Redesigning a minibinder for an actinomycete substrate-binding protein

The binder covers one face of a helix, a neighbouring strand and several loops on a substrate-binding domain-containing protein from Actinomycetes. The binder itself is a 69-residue miniprotein.

Target: PRDDVPSVGATTWNGGLSATRHLLELGHRRIAVITGPEYALCSRARLDGYRAALDAAGVPVDPALIRQGEFEIEDGLRHTEELLRLPDPPTAIFALNDGMAIGVYHAASLAGLRIPDDLSVVGFDDYDLDQWLVPPLTTVRQPLQEMGAAAARMALDLSEDLAPRGKRVELATELVVRGSTAPPAPR

Starting binder: SLKELLELVFEIFEEAAESSFFKYRRKPRFTGESPEEVYEEAEEFFEEEFRGFFEAVEEIVRRYEERRQ

Predicted structure:
Amino acid sequence: PRDDVPSVGATTWNGGLSATRHLLELGHRRIAVITGPEYALCSRARLDGYRAALDAAGVPVDPALIRQGEFEIEDGLRHTEELLRLPDPPTAIFALNDGMAIGVYHAASLAGLRIPDDLSVVGFDDYDLDQWLVPPLTTVRQPLQEMGAAAARMALDLSEDLAPRGKRVELATELVVRGSTAPPAPR
Amino acid sequence: SLKELLELVFEIFEEAAESSFFKYRRKPRFTGESPEEVYEEAEEFFEEEFRGFFEAVEEIVRRYEERRQ
């Protein structure tokens, strides 16, 4: 990375924090997370937000509830099946992208579980298809159009020698609450 | 040039951007002979779910080029 080039990103740590806090506020305490690959900085930031939310709520981070995937639907499916086999399974799963969240939905269906009644699910990205999932997926929106526009304007300004060097812009993420989350079922 | 502008967009997103936006972990190289070929080459670097980001980039850059007429 070049320190003199301006940058545009999203508030991904805050996104991870907000998604996890949402589940905690609903009453969940055993919240699993399915991450992307270790090398992905965005996945690491979202995971850090998850940990920060749990810490702030006084909920211990359980390593058994953290599963590493590769941002693929199949990872969401496989890791959810493993999570559901735990002696004390999670009541909610935070998939760090919506692709893996689709896998979670599939696993829940195969297991005869209802989302959100038996298992709450939160994703990340806000794919267009999320509104068409049954139920529609609660997720963290990244402002893609605004990020693209900001990057384009910065590139144009830089090409005209008008952009401040080293400027960093972070555009806010937003939790979009739909139908995939509810308080945990009574045990 | 258009190629240079698009290269700057990718650099602006390199570490600060979501690395999951890109299909590839290499710098783009543009060989297109027309603006459309170059835009198509650039668009290919984004995962399908994130093409809305690039569409916004393209709209801004095209308007800039049209304004210069």

The binder's first and third helices lie against target residues 144 to 160, while its loops reach the target's Y39, F71 and Y127. All structures and outcomes here come from computation, and none is measured. Each mutant is built from and compared with the baseline, the best design up to that point. Substitutions are always in the binder.

Problem. V9, in the first helix, rests on the target's A151. What does V9L do?

Solution. Predicted affinity falls sharply, and the mutant has no reliable docked position. Leucine is also hydrophobic but reaches farther, probably too far for this spot.

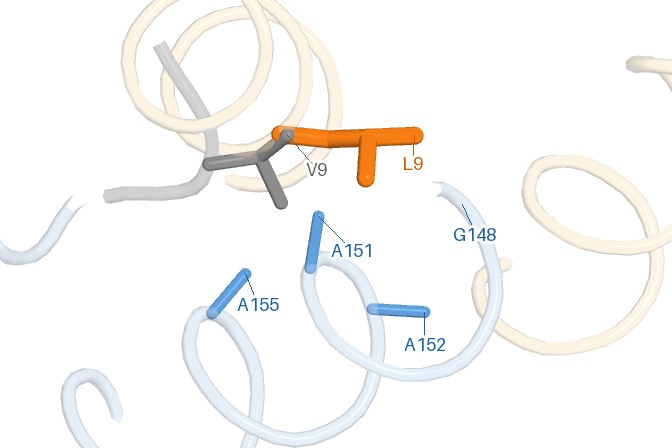
V9L near the target's A151 and A152, with the old side chain gray, the new one orange and target residues blue. In every panel, a dashed line is a polar contact in that particular model; the text counts only contacts that most of the models share.

Problem. A56, in the third helix, lies against the target's Q145 and G148. How does A56M fare?

Solution. It comes out far behind in the prediction, with no dependable binding arrangement. Glycine lets a partner helix approach closely, and a long methionine may hold the two apart.

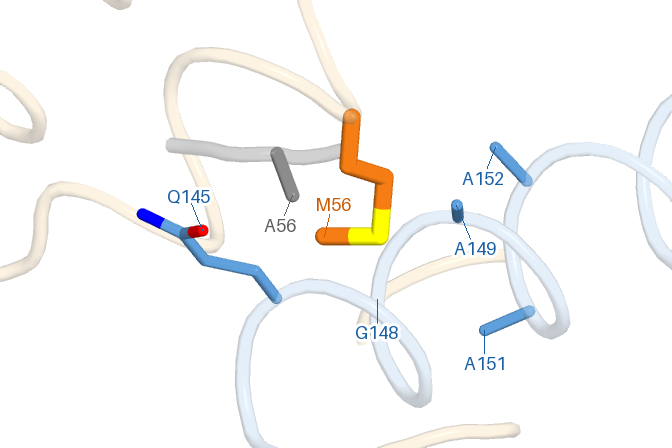
A56M beside the target's Q145, G148 and A149.

Problem. G52, near the start of the third helix, only grazes the target's Q145. What follows from G52P?

Solution. Predicted affinity rises, and G52P enters the baseline. Proline packs against the target's L144, although the salt bridge from binder E11 to target R2 disappears. The ring adds nonpolar surface and may steady the first turn of the helix, where proline often fits well.

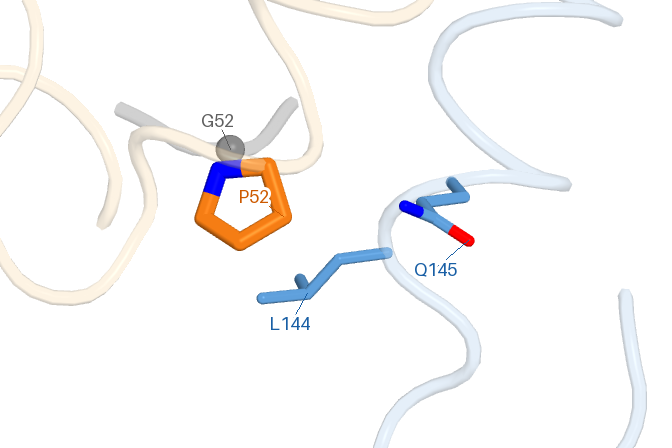
G52P with the target's L144 and Q145.

Problem. In the first helix, L8 touches the target's A155 and L158, E11 touches V5, and F13 touches V8 and M147. In the third, I60 covers the target's A149, A152 and R153. What happens with L8P, E11Y, F13L and I60A together?

Solution. The combination is predicted to be severely damaging, and no convincing complex forms. Proline could disrupt the first helix and alanine removes much of the bulk at position 60, but the effects cannot be separated.

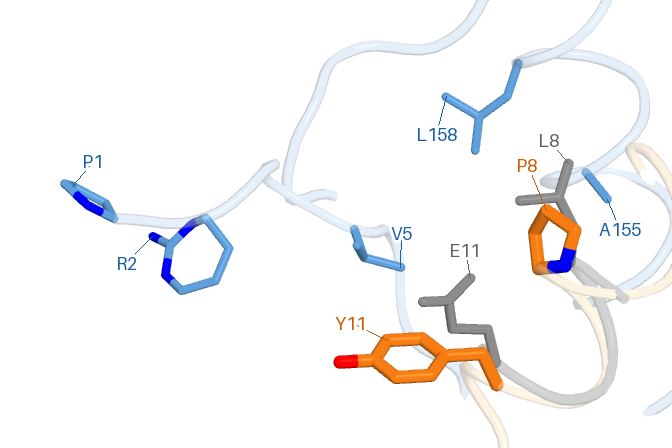
L8P and E11Y near the target's R2, V5, A155 and L158.

Problem. P52 sits against the target's L144. How does P52D compare?

Solution. The mutant comes out behind in the prediction. Aspartate touches the target's Q145 instead and lies close to its D128, while binder F13 loses contact with target V8. Repulsion between the two aspartates and the loss of nonpolar packing are likely causes.

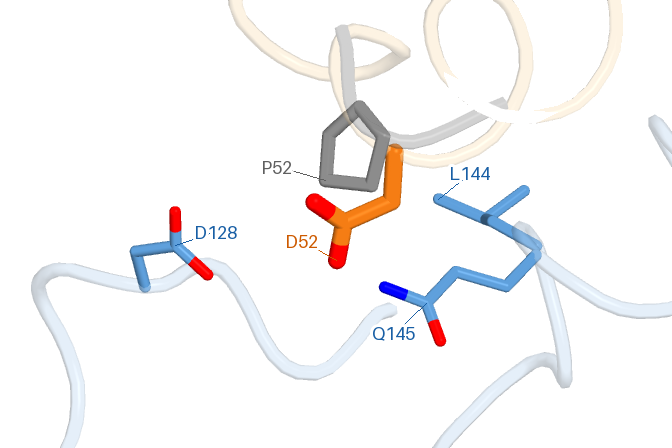
P52D among the target's D128, L144 and Q145.

Problem. F13 contacts the target's V8 and M147. In the binder's loops, A17 has no steady partner, F21 meets the target's Q142, L144 and M147, and E49 meets Y127. What comes of F13S, A17L, F21Y and E49K?

Solution. The set is predicted to be tolerated, with about the same result as the baseline, which is kept. S13 only brushes the target, L17 and Y21 make no lasting contact, and K49 still meets Y127. Binder E18 gains contact with the target's A40 and a hydrogen bond to the L41 backbone, and the E11 salt bridge returns. These gains may offset the lost aromatic packing.

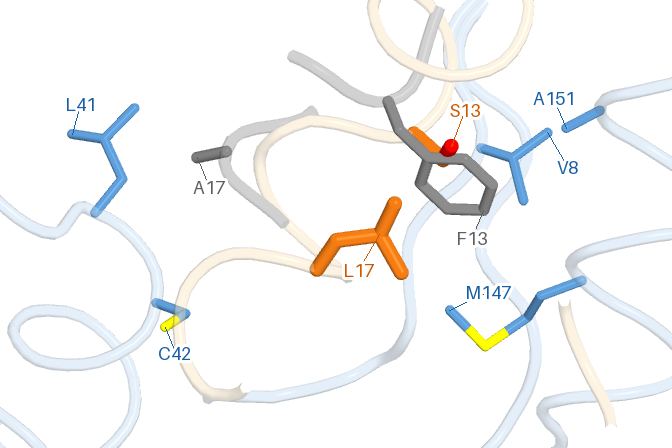
F13S and A17L near the target's V8, L41, C42 and M147.

Problem. A56 faces the target's Q145 and G148. What is the effect of A56T?

Solution. Predicted affinity falls steeply. Threonine touches Q145 and A149 but no longer packs on G148. Binder R68 gains a salt bridge to target E160, but binder R25, F50 and P52 lose their contacts with target Y39, D125 and L144, respectively. Even a small branched side chain seems to disturb the seating of the helix.

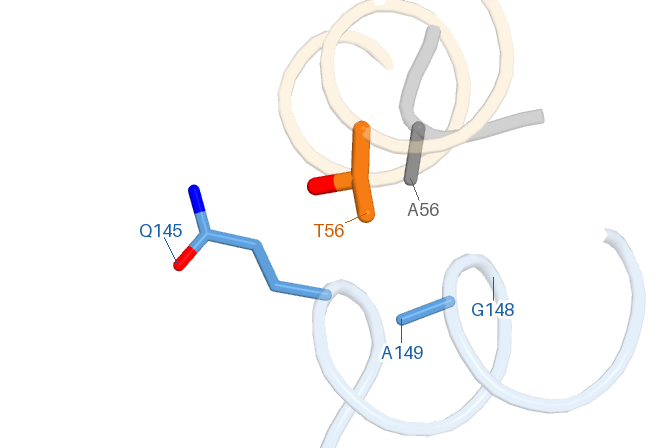
A56T against the target's Q145, G148 and A149.

Problem. L5, early in the first helix, touches the target's L156. Where does L5F leave the design?

Solution. It ends up behind in the prediction. The ring spreads over the target's A152, A155 and L156, and a few contacts appear elsewhere. However, binder F13 leaves target V8, and F21 leaves Q142 and M147. Accommodating the ring may cost packing farther along the interface.

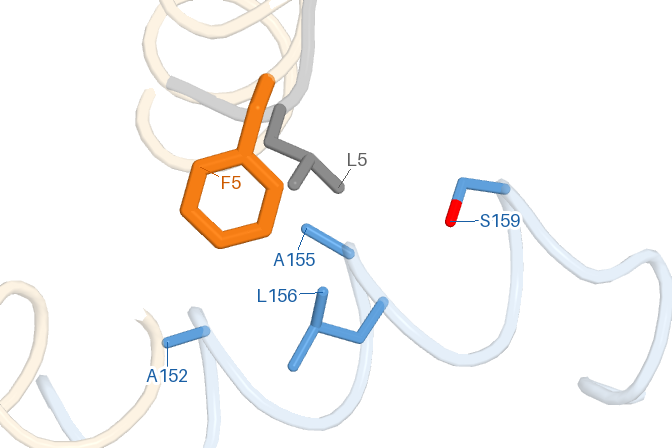
L5F over the target's A152, A155 and L156.

Problem. The loop residue S20 lies against the target's F71. What does S20A change?

Solution. It is predicted to be highly damaging. The binder shifts, A20 only skims the target's L144, and binder F22 takes over the contact with F71. Binder F21 loses Q142 and L144. Serine's hydroxyl may help shape the loop, though the contacts do not establish this.

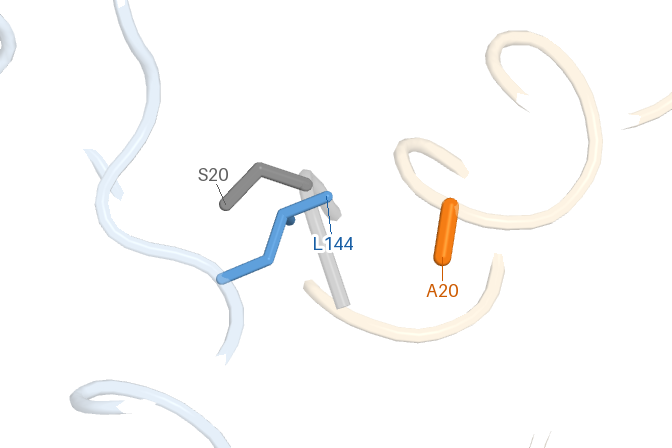
S20A near the target's L144, with the two binders overlaid.

Problem. The loop residue A16 grazes the target's S7, V8 and G9, S20 touches F71, and P52 touches L144. Y64, in the third helix, packs against the target's L156 and hydrogen-bonds to E160. How do A16P, S20L, P52G and Y64F perform together?

Solution. Predicted affinity falls a long way. The binder shifts, placing P16 on the target's V8 and M147 and L20 on D125 and L144. G52 gives up the L144 contact, and F64 lacks the hydroxyl to bond with E160. The shift recalls S20A, but no single substitution can be blamed.

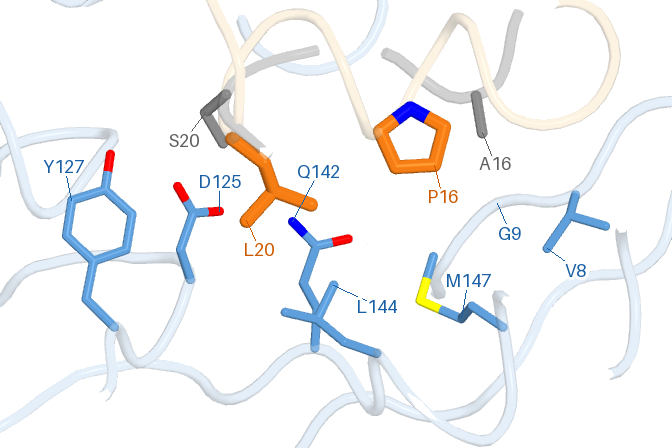
A16P and S20L near the target's V8, D125, L144 and M147, with the two binders overlaid.

Problem. The loop residue R25 packs against the target's Y39. What results from R25L?

Solution. The prediction puts it far behind, without a trustworthy placement on the target. Arginine's long chain and flat, charged tip can lie along an aromatic ring, an arrangement leucine probably cannot reproduce.

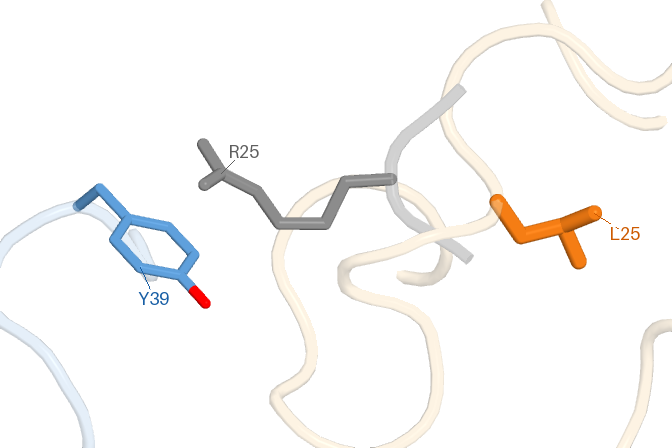
R25L beside the target's Y39, overlaid on the baseline complex.

Problem. I12, in the first helix, nestles among the target's P6, S7, V8, A151, M154 and A155. The loop residue E15 touches target S7 and forms a salt bridge with R168, A16 skims the strand, and S20 meets F71. What do I12A, E15D, A16Y and S20L do?

Solution. Predicted affinity falls drastically, and the docking becomes uncertain. Shrinking I12 plausibly leaves a hollow between the target's strand and helix, although the other substitutions may contribute.

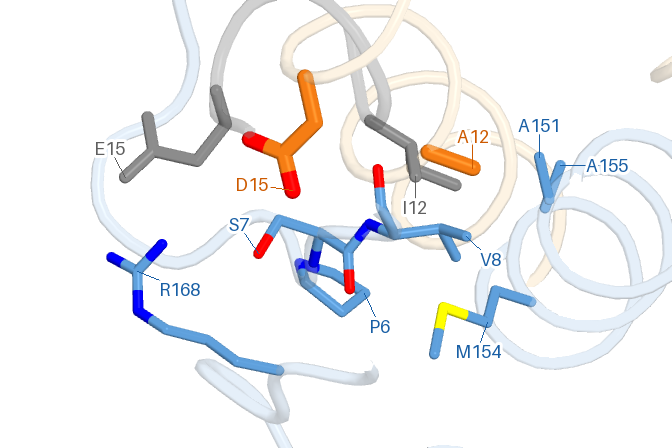
I12A and E15D near the target's V8, A151, M154 and R168, overlaid on the baseline complex.

Problem. A56 sits over the target's Q145 and G148. How does A56L turn out?

Solution. It is predicted to be very damaging and yields no reliable complex. Methionine, threonine and leucine differ in shape and polarity, but all are larger than alanine, which points to a lack of room.

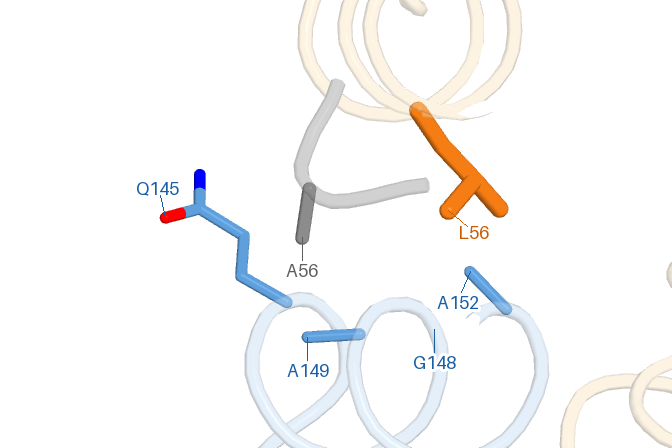
A56L facing the target's Q145, G148 and A152.

Problem. A16 makes only glancing contact with the target's S7, V8 and G9. What does A16P do alone?

Solution. It is predicted to be advantageous and joins the baseline. P16 has no steady target contact, and binder F13 loses V8, so the contacts do not explain the gain. Proline may stiffen the loop in a useful shape. The earlier setback involving A16P therefore probably arose from its companions or from the combination.

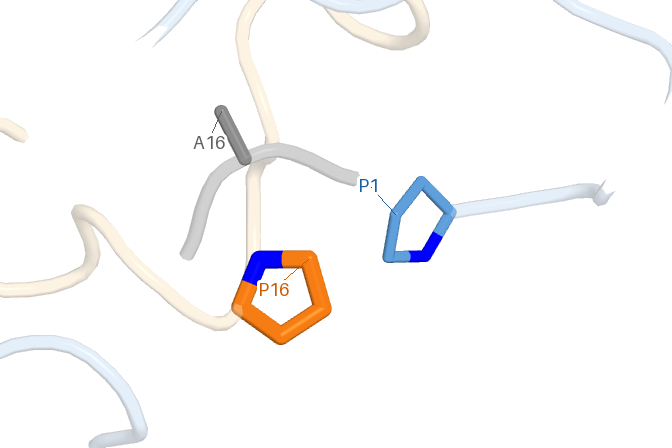
A16P and the target's P1, with the two binders overlaid.

Problem. L8 rests on the target's A155 and L158, V9 on A151, and E49 on Y127, while the loop residue E18 has no steady partner. What is the outcome of L8Q, V9Y, E18Y and E49I?

Solution. This mutant comes out far behind in the prediction and finds no dependable position. Tyrosine may crowd position 9, as leucine seemed to, and glutamine puts a polar group on a nonpolar patch. Neither effect is isolated here.

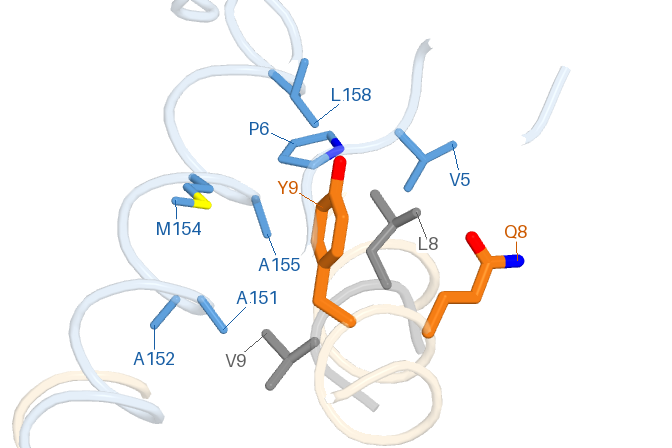
V9Y and L8Q near the target's A151, A155 and L158.

Problem. E11 touches the target's V5, the loop residues E15 and K23 have no steady contacts in this baseline, and V61 in the third helix just reaches the target's A152. What happens with E11D, E15D, K23R and V61L?

Solution. Predicted affinity rises, and all four substitutions are carried forward. L61 packs against the target's A152 and L156, and binder A56 adds a contact with A149. D11 only brushes R2 and V5, while D15 and R23 make no steady contact. The added leucine packing is a plausible explanation, but V61L is not tested alone.

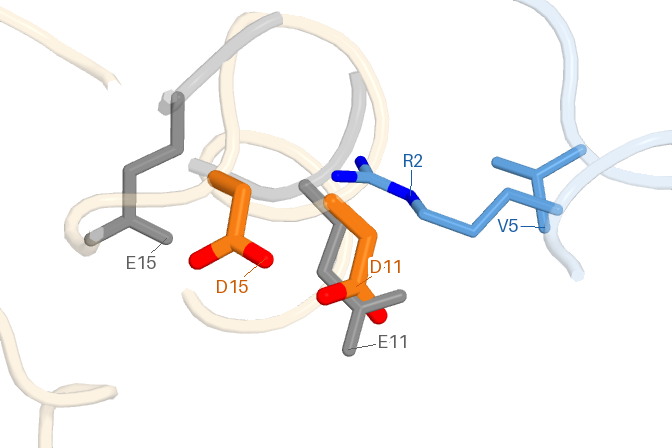
E11D and E15D with the target's R2 and V5.

That mutant is the best design overall. It carries E11D, E15D, A16P, K23R, G52P and V61L, has a confidently modelled interface, and comes out far ahead of the starting binder in the prediction.

Final binder: SLKELLELVFDIFEDPAESSFFRYRRKPRFTGESPEEVYEEAEEFFEEEFRPFFEAVEEILRRYEERRQ

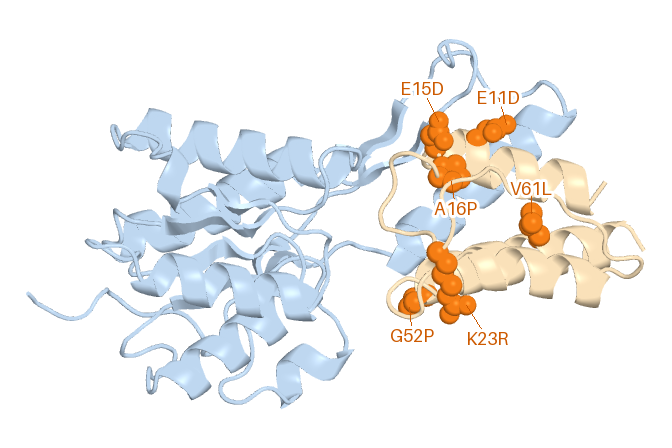
The final complex, with the target pale blue, the binder pale orange and the side chains that differ from the start as orange spheres.

Against this target, the predictions favor closely fitted nonpolar side chains along the helix from L144 to E160. Binder I12 fills the space between that helix and the strand, with a backbone hydrogen bond to target V8. Binder L5, L8, F53, V57, I60 and L61 cover the helix face, and Y64 hydrogen-bonds to target E160. The tight spots favor valine at position 9, opposite the target's A151, and alanine at 56, opposite G148.

Around this core, the predictions favor serine at 20 against the target's F71, arginine at 25 against Y39, proline at 52 against L144, and proline in the loop at 16. They argue against extra bulk at positions 5, 9 and 56, a negative charge at 52 near the target's D128, and nonpolar replacements for S20 or R25.